User: What surface of this bacterial DUF4259 domain-containing protein does the minibinder cover?

Target: MGTWDATIFGNDTSLDIKEEFFERYNQGEDANTIKNDLTSDLYDDDMYDVLFALAHCLWEVGQLDDEFLLEIKEIILNKEDLELAQELGADSEFLEQRAENLEKFLEKISVKNKNLNN

Starting binder: GEEEEELEAEVERIARRLYDLLKEPVLEELERKHQNFVAKLRAAMAATDDPEKRERLARFIAKAERAHAERVAGALNRLRYKLKKFVRAILQQ

Folding the sequences together gives this model.
């Protein structure tokens, strides 16, 4: 893993996803279309970073559906991303910090985003 | 009406021809990315004697293999959609 920090957006992949999502969303594009485009080729060791970033973006705009939330929950609870990172050489301190951040992330996205306009 | 149906038929015809021309590069890129990811996992598996680590890596490889067909189908569907949108925009200028 490199020198990136363990927060959800502490890496280039997550930041790139967030930038593209909101650029397209703010221009009026459908959120599910953006999600499907950005997940069309999850064939890299950062594939989970893409999924977490999209879950955050969808949560922020009030469009994180229960099915995707369940998928994210299962990934985090089963530690699928942490296990892949470990097998590919991530150090233990990063993994511990990432696990704590993912637990807090799951708690956040499991409830409605309070910043949505009513 | 009849004019809108004729437009959509022409959109479909042209988009289909473009799809037939462009799908091969899409398939080649998806296969390349797939094989690169599987190769990383196989290299990690070859580097360890730990049977639990080897089993976990084997599960990731199997998951990638099972998902590949769905990802290919999804990418081809998105290509069809984008081409129809593009052709429609051109014909309506």
């Amino acid at each position: 893993m490199g020198t990136w920090d363990a927060t959800i957006f502490g890496n280039d992949t997550s930041l790139d996803i967030k930038e593209e999502f909101f650029e397209r969303y703010n221009q009026g594009e459908d959120a599910n279309t953006i999600k499907n485009d950005l997940t069309s080729d999850l064939y890299d060791d950062d594939m989970y970073d893409v999924l977490f970033a999209l879950a955050h973006c969808l949560w922020e705009v009030g469009q994180l559906d229960d099915e995707f939330l369940l998928e994210i929950k299962e990934i985090i609870l089963n530690k699928e991303d942490l296990e892949l990172a470990q097998e590919l050489g991530a150090d233990s301190e990063f993994l511990e910090q990432r696990a704590e951040n993912l637990e807090k992330f799951l708690e956040k996205i499991s409830v409605k985003n309070k910043n949505l306009n009513n | 009406g009849e004019e809108e149906e004729e437009l959509e038929a022409e959109v479909e015809r042209i988009a289909r021809r473009l799809y037939d021309l462009l799908k091969e590069p899409v398939l080649e890129e998806l296969e390349r990315k797939h094989q690169n990811f599987v190769a990383k996992l196989r290299a990690a598996m070859a580097a360890t004697d730990d049977p639990e680590k080897r089993e976990r890596l084997a599960r990731f490889i199997a998951k990638a293999e099972r998902a590949h067909a769905e990802r290919v189908a999804g990418a081809l569907n998105r290509l069809r959609y984008k081409l129809k949108k593009f052709v429609r925009a051109i014909l309506q200028q």

Model: Two binder helices lie across an acidic face, running from the target's D37 through the loop of Y43, D44 and D45 to E80, E83 and E87, with M47, Y48 and L84 offering nonpolar surface. All structures and outcomes here come from a structural model, so they are plausible predictions that no measurement has checked.

User: What does F60→M + A69→P + R71→A do to the binder?

Model: F60 rests on the target's Y48, E83 and L84, A69 has no steady partner, and R71 hydrogen-bonds to the target's L42 backbone beside Y43. The mutant ranks better and becomes the parent sequence. M60 settles against target Y43 and M47, A71 makes a backbone hydrogen bond with target S40, and P69 makes no lasting contact. Less bulk may let the helix seat more comfortably, though no swap can be credited alone.

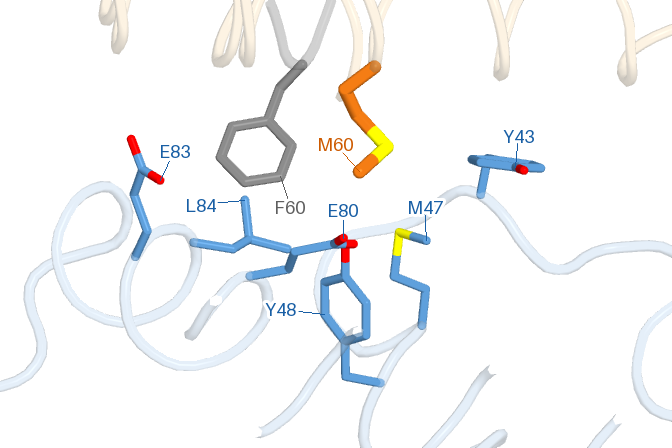
F60→M, with the old side chain gray, the new one orange, and target residues including Y43, M47, Y48 and L84 blue. Only one of the repeated predictions is pictured each time, with dashes for its possible hydrogen bonds; a bond that most other predictions lack is treated as absent in the text.

User: Next is L41→Y + K53→M + R56→Y + E70→L.

Model: K53 and R56 form salt bridges with the target's E87 and E83, while L41 and E70 graze its L84 and S40. This ranks worse. The binder shifts, and none of the new side chains finds a steady partner. Removing positive charges from an acidic patch is the likely cost.

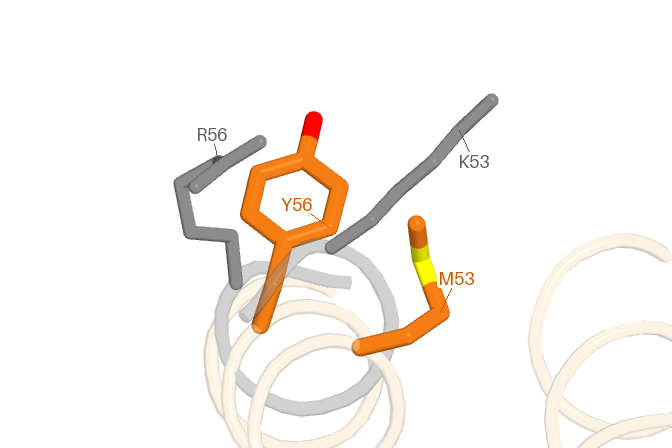
R56→Y and K53→M, with the old binder laid onto the new pose and no target residue near enough to draw.

User: And H34→Y + K40→R + K53→R + A67→Y?

Model: H34 has no steady partner in the parent sequence, K40 and K53 pair with target D45 and E87, and A67 touches target Y43. The combination is computed to be highly favorable and is carried forward. In a shifted pose, Y67 lies against the target's T39, L42 and L51 and hydrogen-bonds to its E71. Y34 meets target Y43, R40 keeps the D45 bridge, and R53 reaches both E83 and E87. Tyrosine's ring and hydroxyl suit the partly greasy, partly acidic site at 67, but the gain belongs to the whole set.

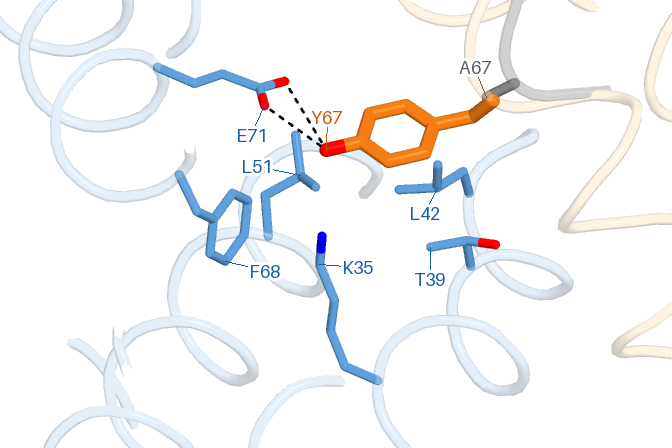
A67→Y near target T39, L42, L51 and E71, with the old binder laid onto the new pose.

User: How about F37→L + A64→F + E70→R + N77→Q?

Model: F37 lies on the target's Y43, D44 and M47, A64 touches its Y43, E70 its N36, and N77 hydrogen-bonds to its D37. The mutant ranks far worse. L37 retains only D44, F64 presses against D44 and M47, R70 moves to target T39 and S40, and Q77 keeps its bond. Losing one ring and inserting another may spoil the fit around the target's loop.

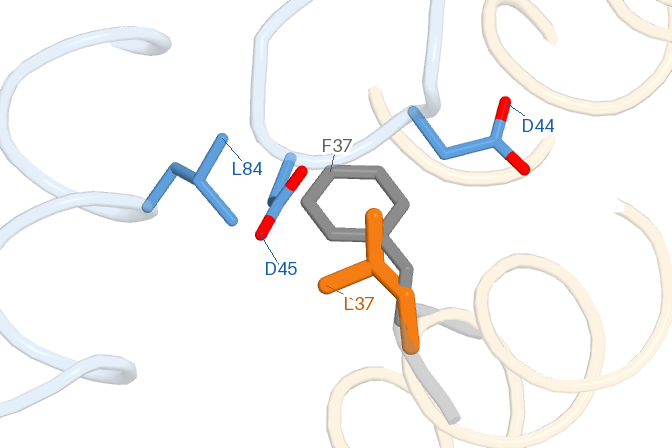
F37→L near target D44, D45 and L84, with the old binder laid onto the new pose.

User: What about E31→A + H68→Y?

Model: E31 has no steady target contact, and H68 both touches and hydrogen-bonds to target Y43. The pair ranks better, giving a new parent sequence. Y68 keeps the contact and the backbone hydrogen bond, while the binder's K33 gains target Y43 and D44. A larger ring may enclose Y43 better, and dropping a negative charge may help near an acidic target.

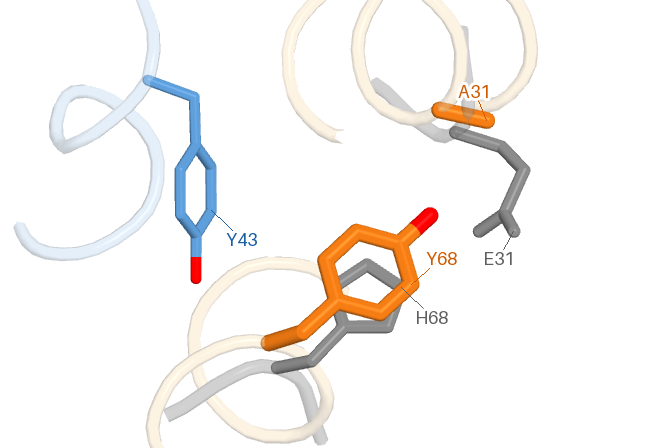
H68→Y and E31→A, with target Y43.

User: Then Y34→H + M60→R + Y67→R + G74→M?

Model: Y34 touches target Y43, M60 now sits among target Y48, E80, E83 and L84, Y67 fills the site by target L42 and L51, and G74 skims target N36, D37 and S40. The result is computed to be very unfavorable. The model cannot place this binder reliably, so new contacts are unknown. Arginine may be a poor replacement where nonpolar surface needs covering.

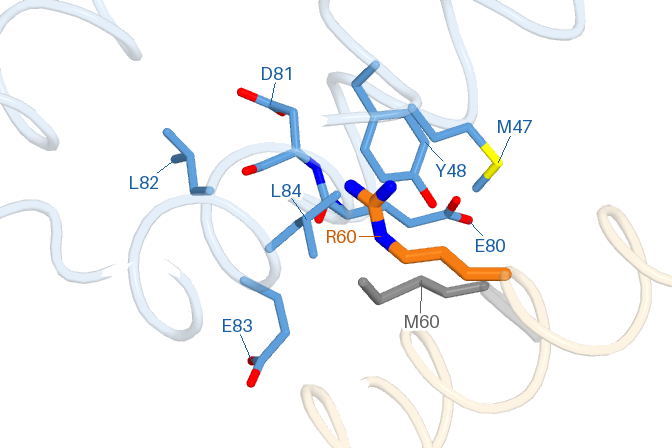
M60→R near target M47, Y48, E80, E83 and L84, with the mutant laid onto the earlier pose.

User: What happens with K63→E + G74→A?

Model: K63 stretches across the target's M47, Y48 and I75 and bridges its E71 and E80, while G74 only brushes the target. This one ranks far worse. E63 has no steady partner, and A74 touches target D37 and S40. Charge reversal between glutamates is the likely problem, although crowding at 74 could contribute.

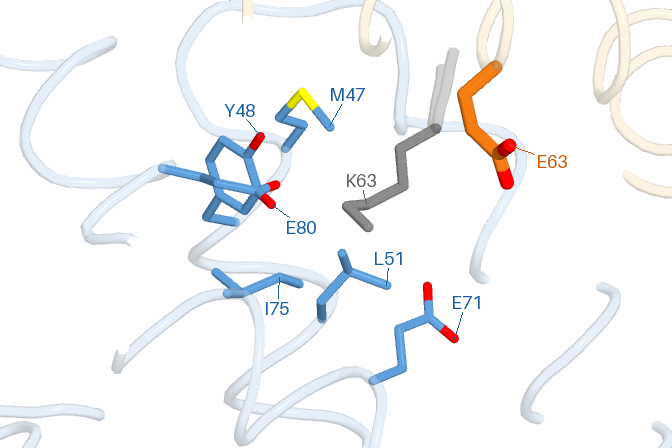
K63→E among target M47, Y48, E71, I75 and E80.

User: And K33→I + Y34→K + R66→K + E70→R?

Model: K33 and R66 pair with target D44 and E71, Y34 touches target Y43, and E70 hydrogen-bonds to target N36. Together the swaps are computed to be strongly unfavorable. I33 and K34 still touch the target's loop, but the salt bridges from 33 and 66 disappear. R70 takes over E71 while approaching the target's positive K35. Lost pairings and repulsion may both count.

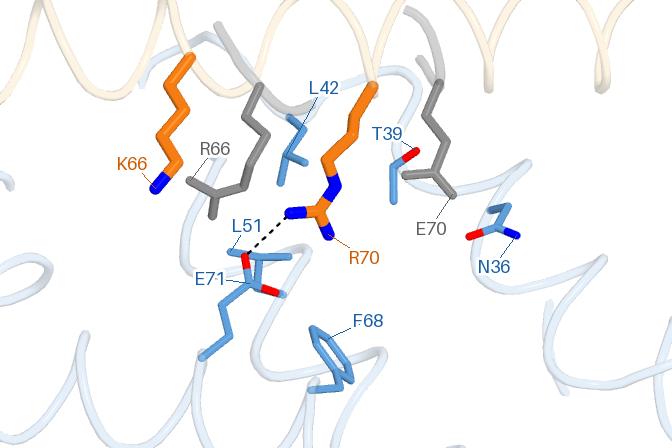
E70→R and R66→K near target N36, T39, L42 and E71.

User: How does M60→N + A71→H fare?

Model: M60 covers the patch around target Y48 and L84, and A71 lightly touches target T39, S40 and Y43. The mutant ranks much worse. N60 hydrogen-bonds to Y48 and the target's E80 backbone, and H71 to the T39 and S40 backbones. These bonds apparently cannot make up for lost nonpolar contact at 60 or added bulk at 71.

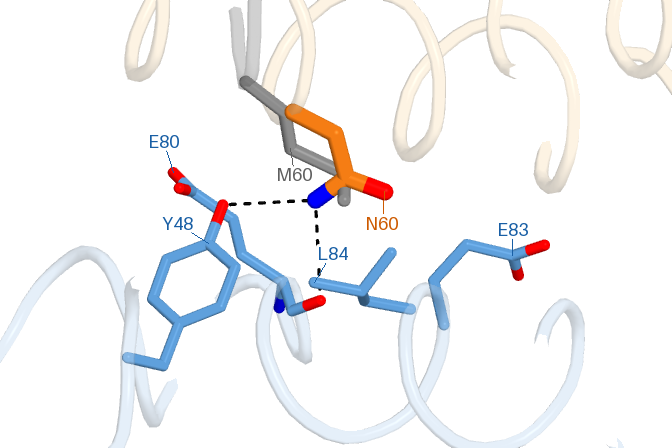
M60→N near target Y48, E80, E83 and L84.

User: What of R53→S + R78→Y?

Model: R53 bridges the target's E83 and E87. R78 bridges its E20 and D41 and hydrogen-bonds to its S40, despite target R24 nearby. The outcome is computed to be very unfavorable. S53 and Y78 hydrogen-bond to E83 and E20 respectively, but neutral side chains probably compensate these acidic clusters poorly.

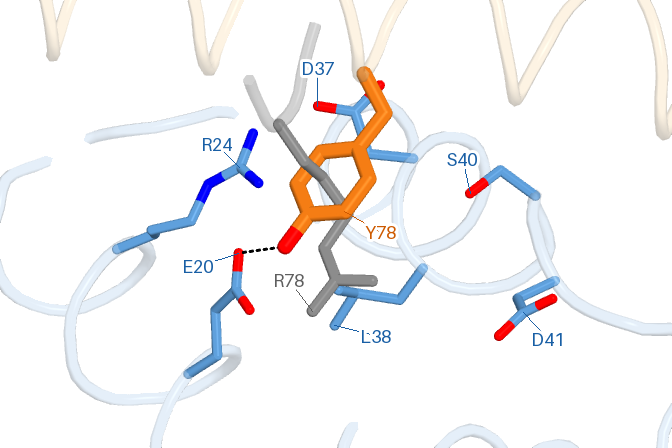
R78→Y near target E20, R24, D37, S40 and D41.

User: Next, Y34→K + A44→L.

Model: Y34 leans on target Y43, and A44 on target E87. The mutant ranks about level with the parent sequence, which stays. Both new side chains keep those partners. Lysine's carbon chain may stand in for the ring, suggesting that Y34→K is not the main trouble in the earlier mutant containing it.

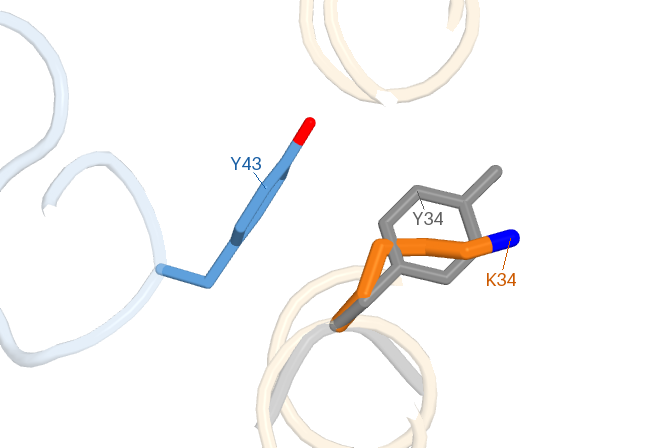
Y34→K beside target Y43.

User: And E70→I + A71→N?

Model: E70 hydrogen-bonds to target N36, and A71 sits lightly by target S40 and Y43. These swaps rank far worse. I70 loses the bond and scarcely reaches the target, while N71 adds contacts, including a hydrogen bond to Y43. Either the lost bond or crowding at 71 could be responsible.

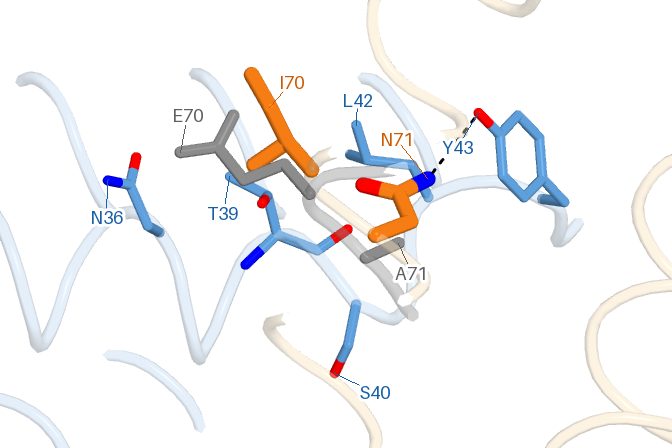
A71→N and E70→I near target N36, T39, S40, L42 and Y43.

User: What does A75→F + R78→K do?

Model: A75 grazes target D37 and S40, and R78 links target E20, S40 and D41. The pair is computed to be strongly unfavorable. F75 touches S40, and K78 keeps only the E20 bridge. Charge alone may be insufficient here, since arginine's broad tip can engage more partners, though the new ring may also interfere.

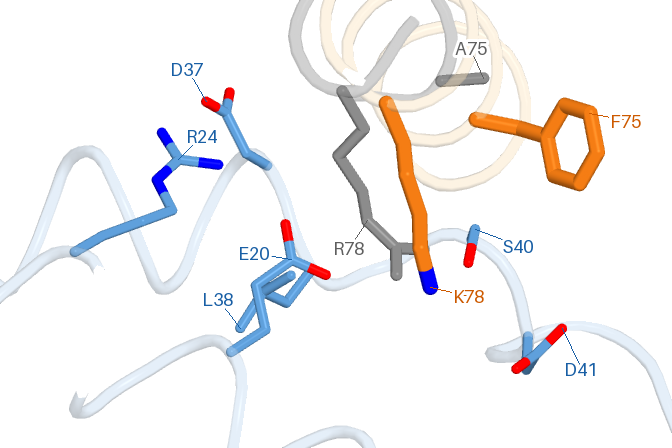
R78→K and A75→F near target E20, D37, S40 and D41.

User: How about A71→G + N77→A?

Model: A71 just reaches the target's T39, S40 and Y43, and N77 hydrogen-bonds to its D37. This ranks far worse. G71 makes a backbone hydrogen bond with Y43, and A77 touches D37 without bonding. Glycine may loosen the helix, and the missing bond at 77 may add to the cost.

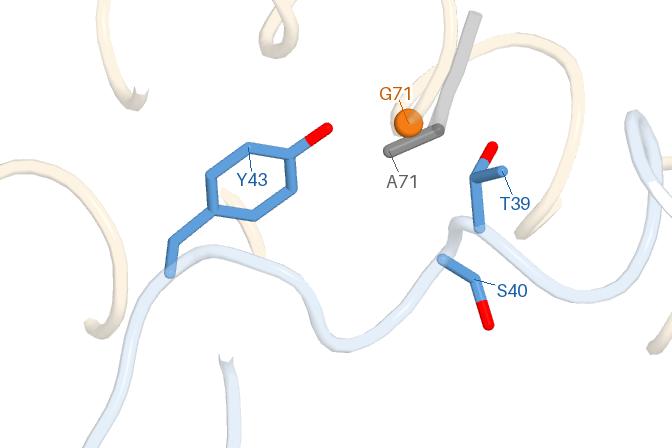
A71→G near target T39, S40 and Y43.

User: Then L41→V + K63→N + K85→D?

Model: L41 brushes target L84, K63 bridges target E71 and E80, and K85 pairs with target E23. The mutant ranks worse. V41 loses contact, N63 retains only a hydrogen bond to E80, and D85 puts a negative charge beside E23. Poorer charge matching is the likely explanation.

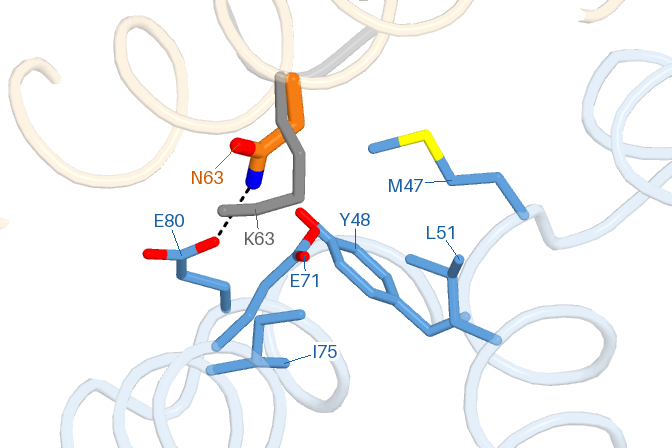
K63→N among target M47, Y48, E71, I75 and E80.

User: And L41→N + N77→Y + R78→F?

Model: L41 is marginal against target L84, N77 bonds to target D37, and R78 holds target E20, S40 and D41. The set is computed to be highly unfavorable. N41 has no steady partner, Y77 rests on D37, and F78 hardly reaches it. The rings seem unable to replace the polar network.

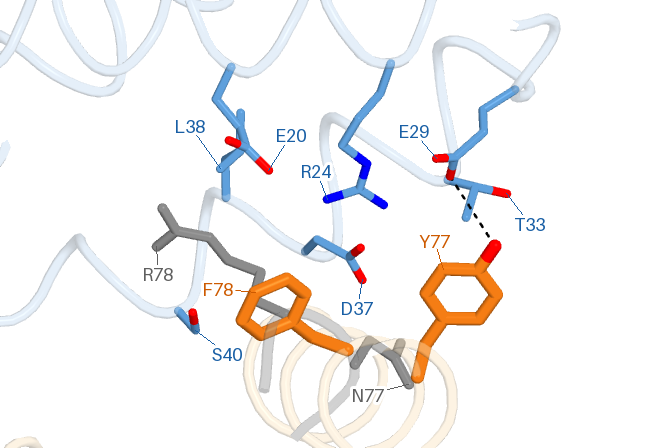
R78→F and N77→Y near target E20, R24, D37 and S40.

User: What about K63→R + A75→Q?

Model: K63 spans target M47, Y48 and I75 between E71 and E80, and A75 skims target D37 and S40. The ranking is essentially unchanged, so the parent sequence stays. R63 preserves both salt bridges and the M47 and I75 contacts, and Q75 touches S40. Either long, positive side chain appears to serve at 63.

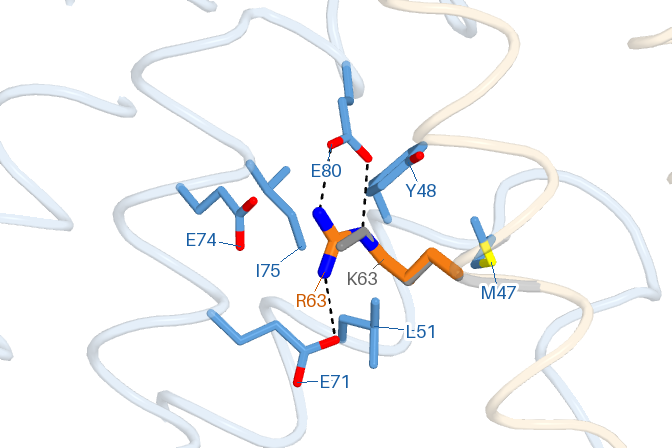
K63→R among target M47, Y48, E71, I75 and E80.

User: How does R56→M + K63→E + A64→Q + R66→K fare?

Model: R56 bridges target E83 and bonds to the target's N78 backbone. K63 pairs with target E71 and E80, R66 also with E71, and A64 nestles by target Y43 and M47. The mutant ranks much worse. M56 loses its polar links, and E63 faces like charges. K66 keeps its bridge, and Q64 adds a bond to the target's L42 backbone. The charge changes at 56 and 63 are the likeliest causes.

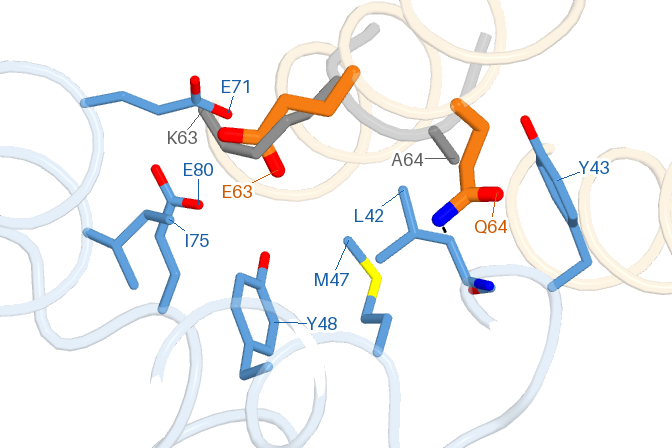
K63→E and A64→Q near target L42, Y43, M47, E71 and E80.

User: And R53→H + R56→Y + L57→N + R59→Y?

Model: These arginines form salt bridges across the target's E80, E83 and E87, and L57 touches E83. The swaps are computed to be very unfavorable. Y56 hydrogen-bonds to target Y48 and E80, but the others find no steady partner. The acidic patch probably needs its positive counterparts.

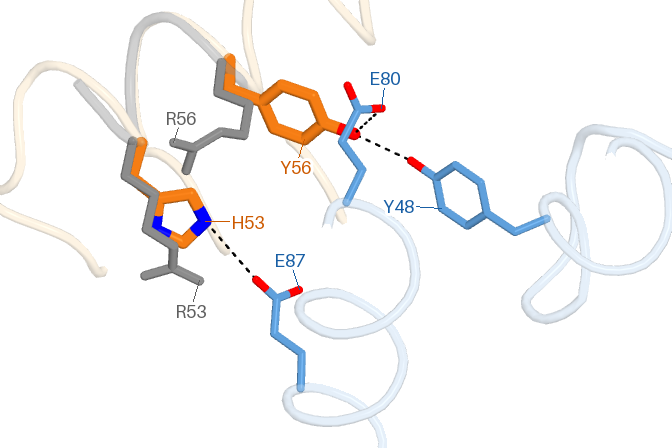
R56→Y and R53→H near target Y48, E80 and E87, with the old binder laid onto the new pose.

User: Which design comes out best overall?

Model: It is the parent sequence carrying E31→A + H34→Y + K40→R + K53→R + F60→M + A67→Y + H68→Y + A69→P + R71→A. It ranks far better than the start, and its interface is predicted with confidence.

Final binder: GEEEEELEAEVERIARRLYDLLKEPVLEELARKYQNFVARLRAAMAATDDPERRERLARMIAKAERYYPEAVAGALNRLRYKLKKFVRAILQQ

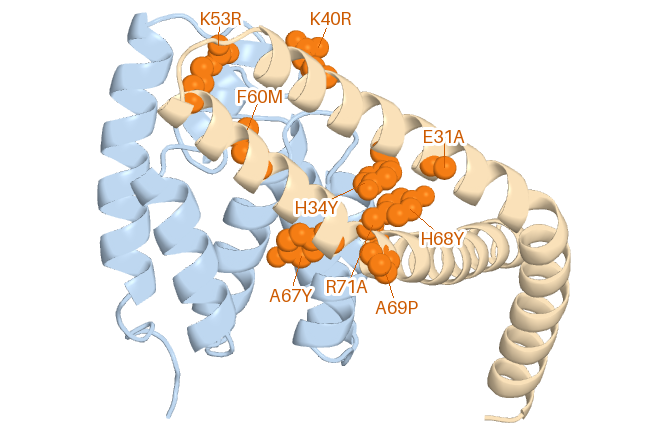
The final complex, with the target pale blue, the binder pale orange, and side chains that differ from the start as orange spheres.

User: So what does this target want from a binder?

Model: The predictions favor nonpolar contacts ringed by positive charge, although combined swaps leave individual contributions uncertain. On the binder, F37 and Y68 flank the target's Y43, M60 covers its Y48 and L84, and Y67 lies on its L42 and L51 while bonding to E71.

Long, positive side chains suit binder positions 53, 56 and 59, facing target E80, E83 and E87. Lysine or arginine suits 63, and arginine suits 78, between target E20 and D41. The binder's K33, R66 and K85 add salt bridges, and its E70 and N77 add hydrogen bonds. Alanine looks preferable at 64 and 71, while 34 and 44 seem more tolerant.

The predictions argue against acids at 63 or 85, polar replacements at 60, bulk at 64 or 71, and trading salt bridges for rings or neutral hydrogen bonds.